Minibinder variants against a Bacillota GNAT family N-acetyltransferase

The starting design is a 64-residue minibinder that rests its first and third helices and both end loops against a GNAT family N-acetyltransferase from Bacillota. All structures and binding effects here are computed, and none is measured.

Target: MDNYTIKIAKGLANNADARLIRQQVFVEEQGFVNEFDDIDHEAYHAVIYTGGYPIATGRLFDENGEAHIGRICVRKAYRGRDLGRMIVEALEKQAEKVGYKEVGLSAQTRVQPFYEKLGYTAYGDVYKDEYCPHIAMKKTLSGE

Starting design: GEYDKLSAEEKAEIMSVDRAIAKDAPKDEIRAKIERLKGNPKLAFPVPLLELALEGKFDGEDSR

Modelled complex:
Amino acid sequence: MDNYTIKIAKGLANNADARLIRQQVFVEEQGFVNEFDDIDHEAYHAVIYTGGYPIATGRLFDENGEAHIGRICVRKAYRGRDLGRMIVEALEKQAEKVGYKEVGLSAQTRVQPFYEKLGYTAYGDVYKDEYCPHIAMKKTLSGE
Amino acid sequence: GEYDKLSAEEKAEIMSVDRAIAKDAPKDEIRAKIERLKGNPKLAFPVPLLELALEGKFDGEDSR
């Protein structure tokens, strides 16, 4: 694996790096208008760096007592290198570490197969968030 | 890392390439930006991956 490093931190410590990636991917590339919210202040943010340059991120937060991940994205130039999987796995390990047995997420339907390969199972109906169809997914953590 | 040692202006040069790729700028524009990075040892560290991205060798991987 090339010289990637990953940092996970709760609250604002990685927030600026995560926001730069999310601004480029979700706002500028995908056109979302309601990208940033107050969850960012409480979430764990994972960020992958190459040479110190932030290139992928995701967040883990508590929603009604349940672990939830979201905002998982990779700068376009760095896709195809399993970085999305690295982010999800790092957040799952953090969730397990703090005591959760299950992780949920809301996936754009076009990336449902990505999460299925990682052991997530869709449930409920497709719904829209802004212009995009989404589906809820969940995974039971093995907890070894 | 190499990025941490850069000035704000130098950091902006790297981010400018990513922004151009994200908006599907003309390939000649992106290639010119990559060549500028390649010609500066302080900025060259991401060039191998950026060149692969320009050649279209990745599936689009993104999520929300």

Binder residues Tyr3, Ile14, Met15, Asp18 and Phe45 gather around Tyr53, on a target strand. Binder Ile21, Asp24, Leu49, Ala53 and Phe58 follow the target's short helix and loop from Lys76 to Arg81, and the C-terminal tail reaches target Phe114 and Tyr115. Each step makes one swap in the working design, meaning the best so far.

Step 1 swaps tyrosine 3 to tryptophan. This binder loop residue shares a backbone hydrogen bond with target Gly51 and lies against Gly52, Tyr53 and Pro54. Introduced into the working design, the swap produces no net change in predicted binding and is dropped. Tryptophan repeats the tyrosine's contacts, while binder Phe58 leaves target Arg81 and binder Ser63 loses a hydrogen bond to target Tyr115. The larger ring appears to find nothing extra to hold.

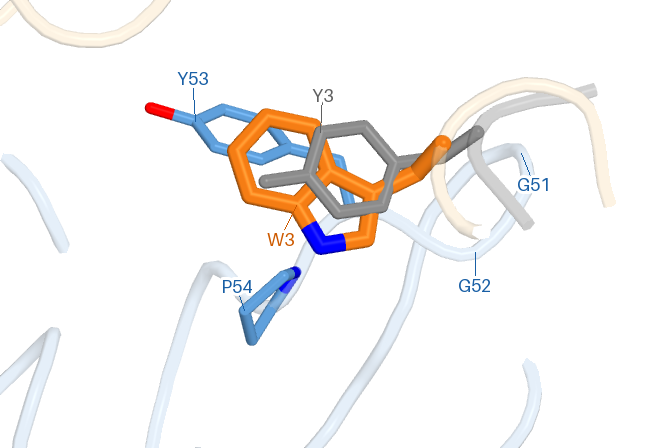
Tyrosine 3 (gray) to tryptophan (orange), with target Gly51, Gly52, Tyr53 and Pro54 in blue. Throughout, dashed lines are the polar contacts of just the one model drawn; the discussion ignores those that don't recur across predictions.

Step 2 swaps tyrosine 3 to phenylalanine, taking the hydroxyl off the ring that lies along target Gly51 to Pro54. This leaves modelled binding about as it is, and tyrosine stays. The same contacts persist, and binder Phe45 picks up target Thr50. All three aromatics probably serve alike because the hydrogen bond comes from the backbone and any of their rings can supply the packing.

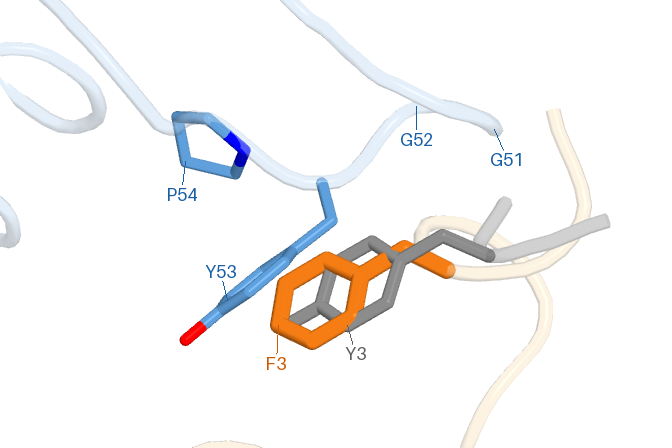
Tyrosine 3 to phenylalanine, beside target Gly51 through Pro54.

Step 3 swaps aspartate 62 to lysine in the binder's tail. The aspartate forms salt bridges with target Arg79 and Arg110 and a hydrogen bond with Gln30, but sits near the like charge of Glu29. The variant's predicted binding is on par with that of the working design, which stands. Lysine finds no steady partner, and binder Ser63 loses its backbone hydrogen bond to target Ile72 and its hold on Tyr115. These tail contacts may be worth little, or relief from repulsion may offset their loss.

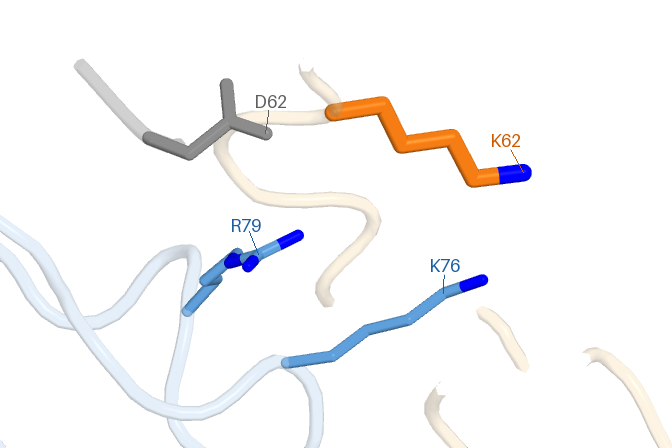
Aspartate 62 to lysine near target Lys76 and Arg79, with the old binder laid onto the new pose.

Step 4 swaps arginine 64 to proline. The binder's terminal arginine touches target Phe26, Phe32 and Gln108 and pairs with Glu35 and Asp129, close to the positive Arg71. The swap produces a gain in predicted binding and is carried forward. Proline settles on a different patch, target Ile72, Phe114 and Tyr115. Binder Asp62 gives up target Gln30 and Arg110, and binder Ser63 its backbone bond to Ile72. A rigid, nonpolar ring on a hydrophobic surface plausibly outweighs salt bridges made by a flexible tail.

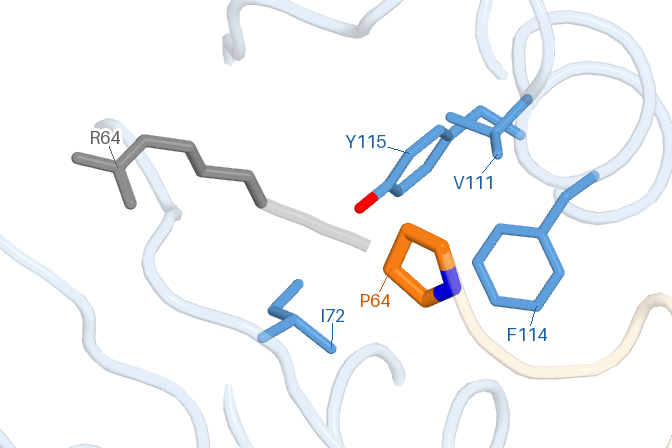
Arginine 64 to proline near target Ile72, Val111, Phe114 and Tyr115, with the old binder laid onto the new pose.

Step 5 swaps phenylalanine 45 to leucine in the binder's third helix, where the ring meets target Gly51 and Tyr53. The change weakens computed binding and is set aside. Leucine reaches Gly51 but misses Tyr53, which suggests that being hydrophobic is not enough here and that contact between the two rings matters.

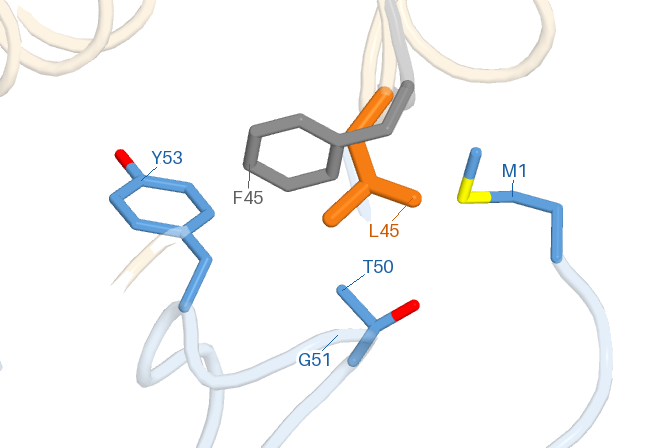
Phenylalanine 45 to leucine, with target Met1, Thr50, Gly51 and Tyr53.

Step 6 swaps alanine 53 to glutamate. This binder alanine, also in the third helix, sits against target Ala77. The variant's predicted binding is far weaker than that of the working design, so alanine stays. The binder can no longer be placed reliably, leaving no new contacts to read. A close fit between two alanines probably has no room for a long, charged side chain.

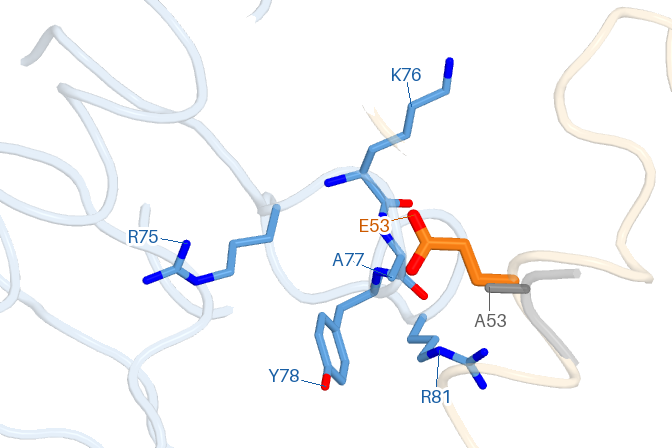
Alanine 53 to glutamate, laid onto the earlier design's pose beside target Arg75 through Tyr78 and Arg81.

Step 7 swaps aspartate 24 to leucine in the loop after the binder's first helix, where it forms a salt bridge with target Lys76. In the working design this produces a large loss in predicted binding, and it is rejected. No trustworthy bound arrangement emerges. Leucine cannot pair with the lysine's charge, and that is the likely cost.

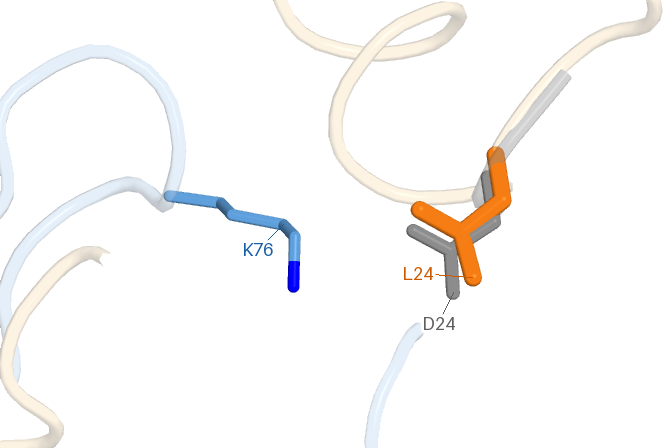
Aspartate 24 to leucine, with target Lys76.

Step 8 swaps aspartate 18 to alanine in the binder's first helix. The aspartate leans on target Tyr53 and hydrogen bonds to it, while its backbone bonds to target Gln24. The swap greatly weakens modelled binding and is discarded. The binder's position becomes uncertain. Alanine has no side-chain acceptor for a tyrosine hydroxyl, so the bond to Tyr53 seems to be an important anchor.

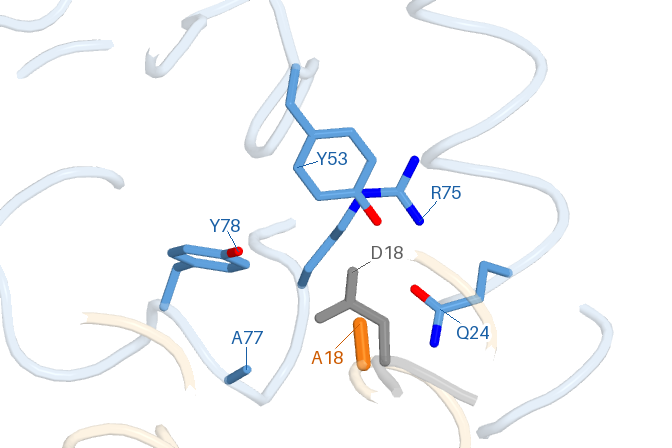
Aspartate 18 to alanine, laid onto the earlier design's pose among target Gln24, Tyr53, Arg75, Ala77 and Tyr78.

Step 9 swaps phenylalanine 45 to serine, putting a small polar group where the ring touches target Gly51 and Tyr53. Predicted binding is weaker than that of the working design, and phenylalanine is retained. Serine only grazes target Thr50 and Gly51, and binder Glu2 and Tyr3 both lose their backbone hydrogen bonds to Gly51. The ring may therefore also help seat the binder's N-terminal loop.

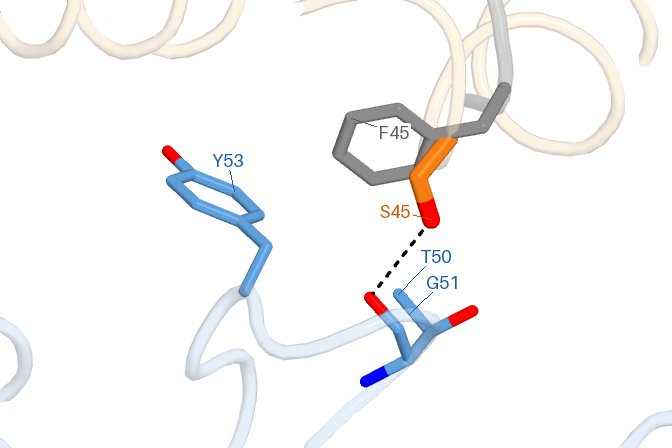
Phenylalanine 45 to serine, with target Thr50, Gly51 and Tyr53.

Step 10 swaps phenylalanine 45 to arginine, offering a long, charged side chain to the same target pair, Gly51 and Tyr53. This produces a large loss in computed binding and is not kept. The variant has no dependable placement on the target. Arginine presumably forfeits the ring packing, as leucine and serine do, and adds a charge that is costly to bury.

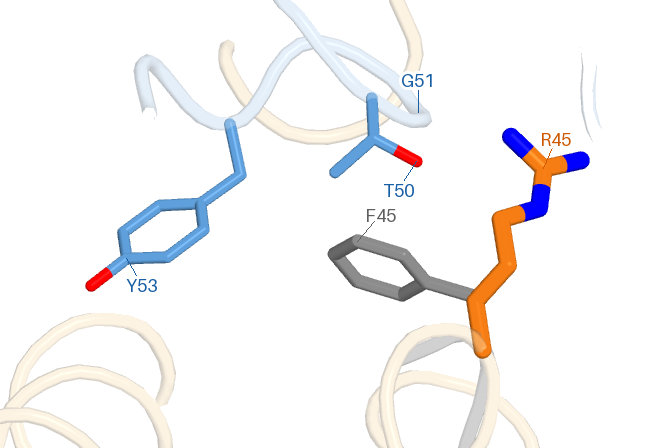
Phenylalanine 45 to arginine, laid onto the earlier design's pose by target Thr50, Gly51 and Tyr53.

Step 11 swaps aspartate 24 to glutamate, lengthening the binder's salt-bridge partner for target Lys76. The change leaves predicted binding essentially as it is, so aspartate remains. Glutamate makes the same bridge. Taken with the leucine result, this suggests that the position needs a negative charge and tolerates some difference in reach.

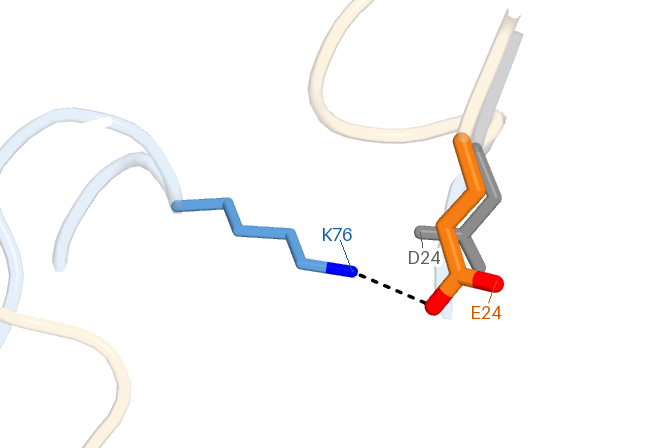
Aspartate 24 to glutamate, with target Lys76.

Step 12 swaps leucine 49 to methionine in the binder's third helix, where it presses on target Tyr78 and Arg81. The variant's expected binding is on par with that of the working design, and it is not adopted. Methionine keeps both contacts, reaches target Tyr4 and adds a backbone hydrogen bond to Arg81. The cost of ordering a more flexible side chain may cancel those additions.

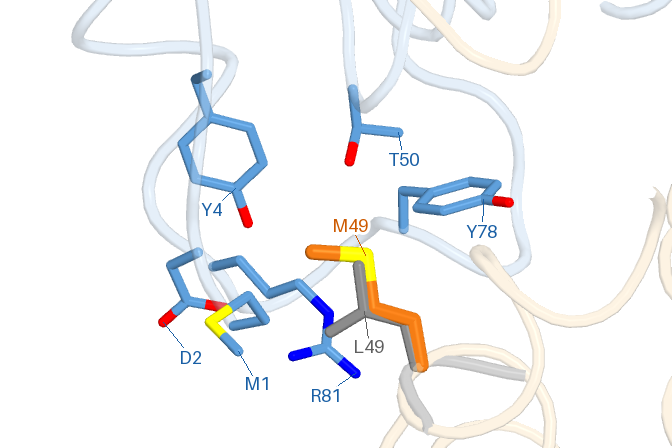
Leucine 49 to methionine, with target residues including Tyr4, Tyr78 and Arg81.

Step 13 swaps glutamate 61 to valine. In the working design this tail residue only brushes target Phe114 and Lys117. The swap produces no net change in predicted binding and is left out. Valine makes only glancing contact with Phe114, so the position is probably too peripheral for either side chain to matter much.

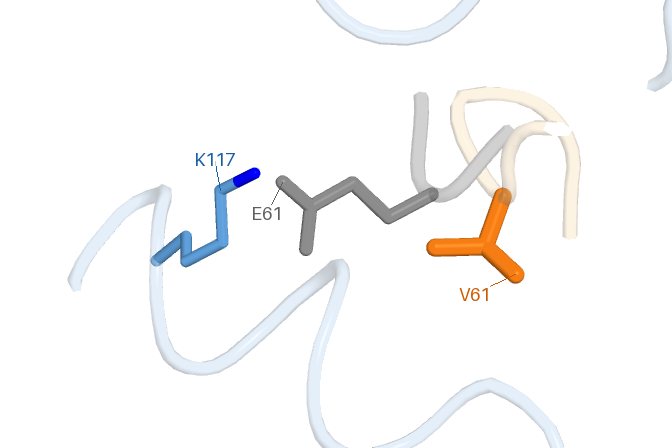
Glutamate 61 to valine, with target Lys117.

Step 14 swaps leucine 49 to isoleucine, moving the branch point of the side chain that rests on target Tyr78 and Arg81. This strengthens predicted binding and joins Pro64 in the working design. Isoleucine has the same partners, while binder Phe58 gains target Ala77 and binder Phe45 loses target Gly51. These contacts do not explain the gain, though the stiffer isoleucine may fit more snugly than leucine or methionine.

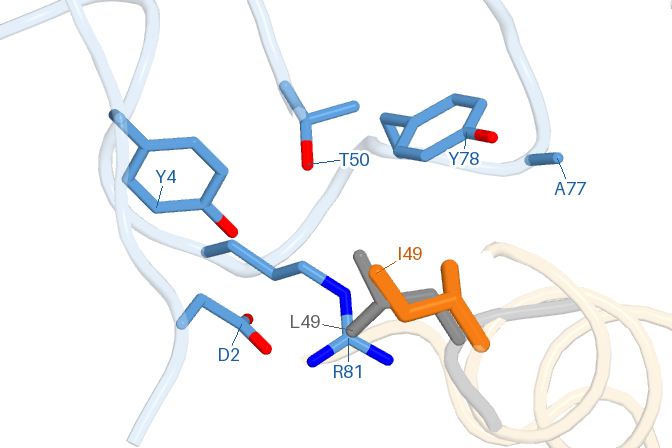
Leucine 49 to isoleucine, with target residues including Ala77, Tyr78 and Arg81.

Step 15 swaps leucine 52 to aspartate in the binder's third helix, where the leucine hardly reaches target Arg81. The variant's computed binding is stronger than that of the working design, and the swap is carried forward. Aspartate forms a salt bridge with Arg81. Binder Phe58 shifts from target Lys76 and Ala77 to Gly80 and Arg81, binder Ser63 meets target Arg79, and binder Pro64 leaves target Tyr115. The likely benefit is a charge pair in place of a nearly idle hydrophobic group.

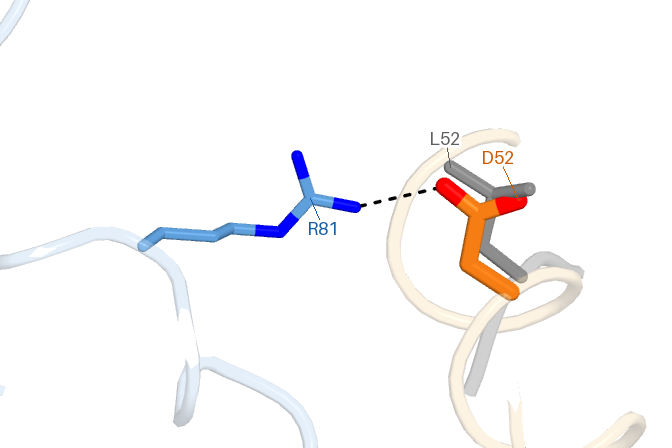
Leucine 52 to aspartate, with target Arg81.

Step 16 swaps isoleucine 14 to arginine in the binder's first helix, where it lies against target Tyr53. Introduced into the working design, it produces a loss in predicted binding and is dropped. Arginine still touches Tyr53 and adds a hydrogen bond to target Tyr78. That bond apparently cannot pay for replacing compact nonpolar packing with a positive charge near an already basic stretch of the target.

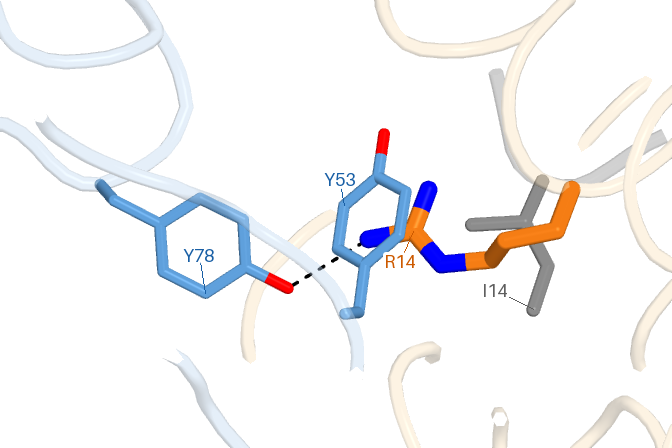
Isoleucine 14 to arginine, with target Tyr53 and Tyr78.

The best design of the series combines arginine 64 to proline, leucine 49 to isoleucine and leucine 52 to aspartate. Its predicted binding ranks far above that of the start, and its interface is modelled with confidence.

Final design: GEYDKLSAEEKAEIMSVDRAIAKDAPKDEIRAKIERLKGNPKLAFPVPILEDALEGKFDGEDSP

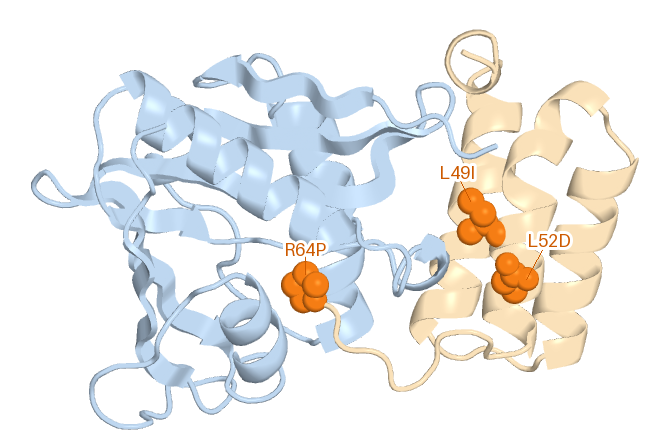
The final complex, with the target pale blue, the binder pale orange and the changed side chains Ile49, Asp52 and Pro64 as orange spheres.

The predictions favor a binder that encloses target Tyr53, with an aromatic ring at binder position 45, a hydrogen-bonding aspartate at 18 and a nonpolar side chain at 14. Position 3 accepts any of the three aromatics tried, each keeping the backbone bond to target Gly51. Along the target's basic stretch, they favor acids at binder positions 24 and 52 to pair with target Lys76 and Arg81, isoleucine at 49 against target Tyr78, and a small residue at 53 facing target Ala77. In the binder's tail, proline at 64 suits the hydrophobic patch at target Ile72 and Phe114, while positions 61 and 62 tolerate the swaps tried. The changes to avoid in the binder are removing the acid at 18 or 24, giving up the ring at 45, placing arginine beside the target's Tyr53, and putting a long, charged side chain at 53.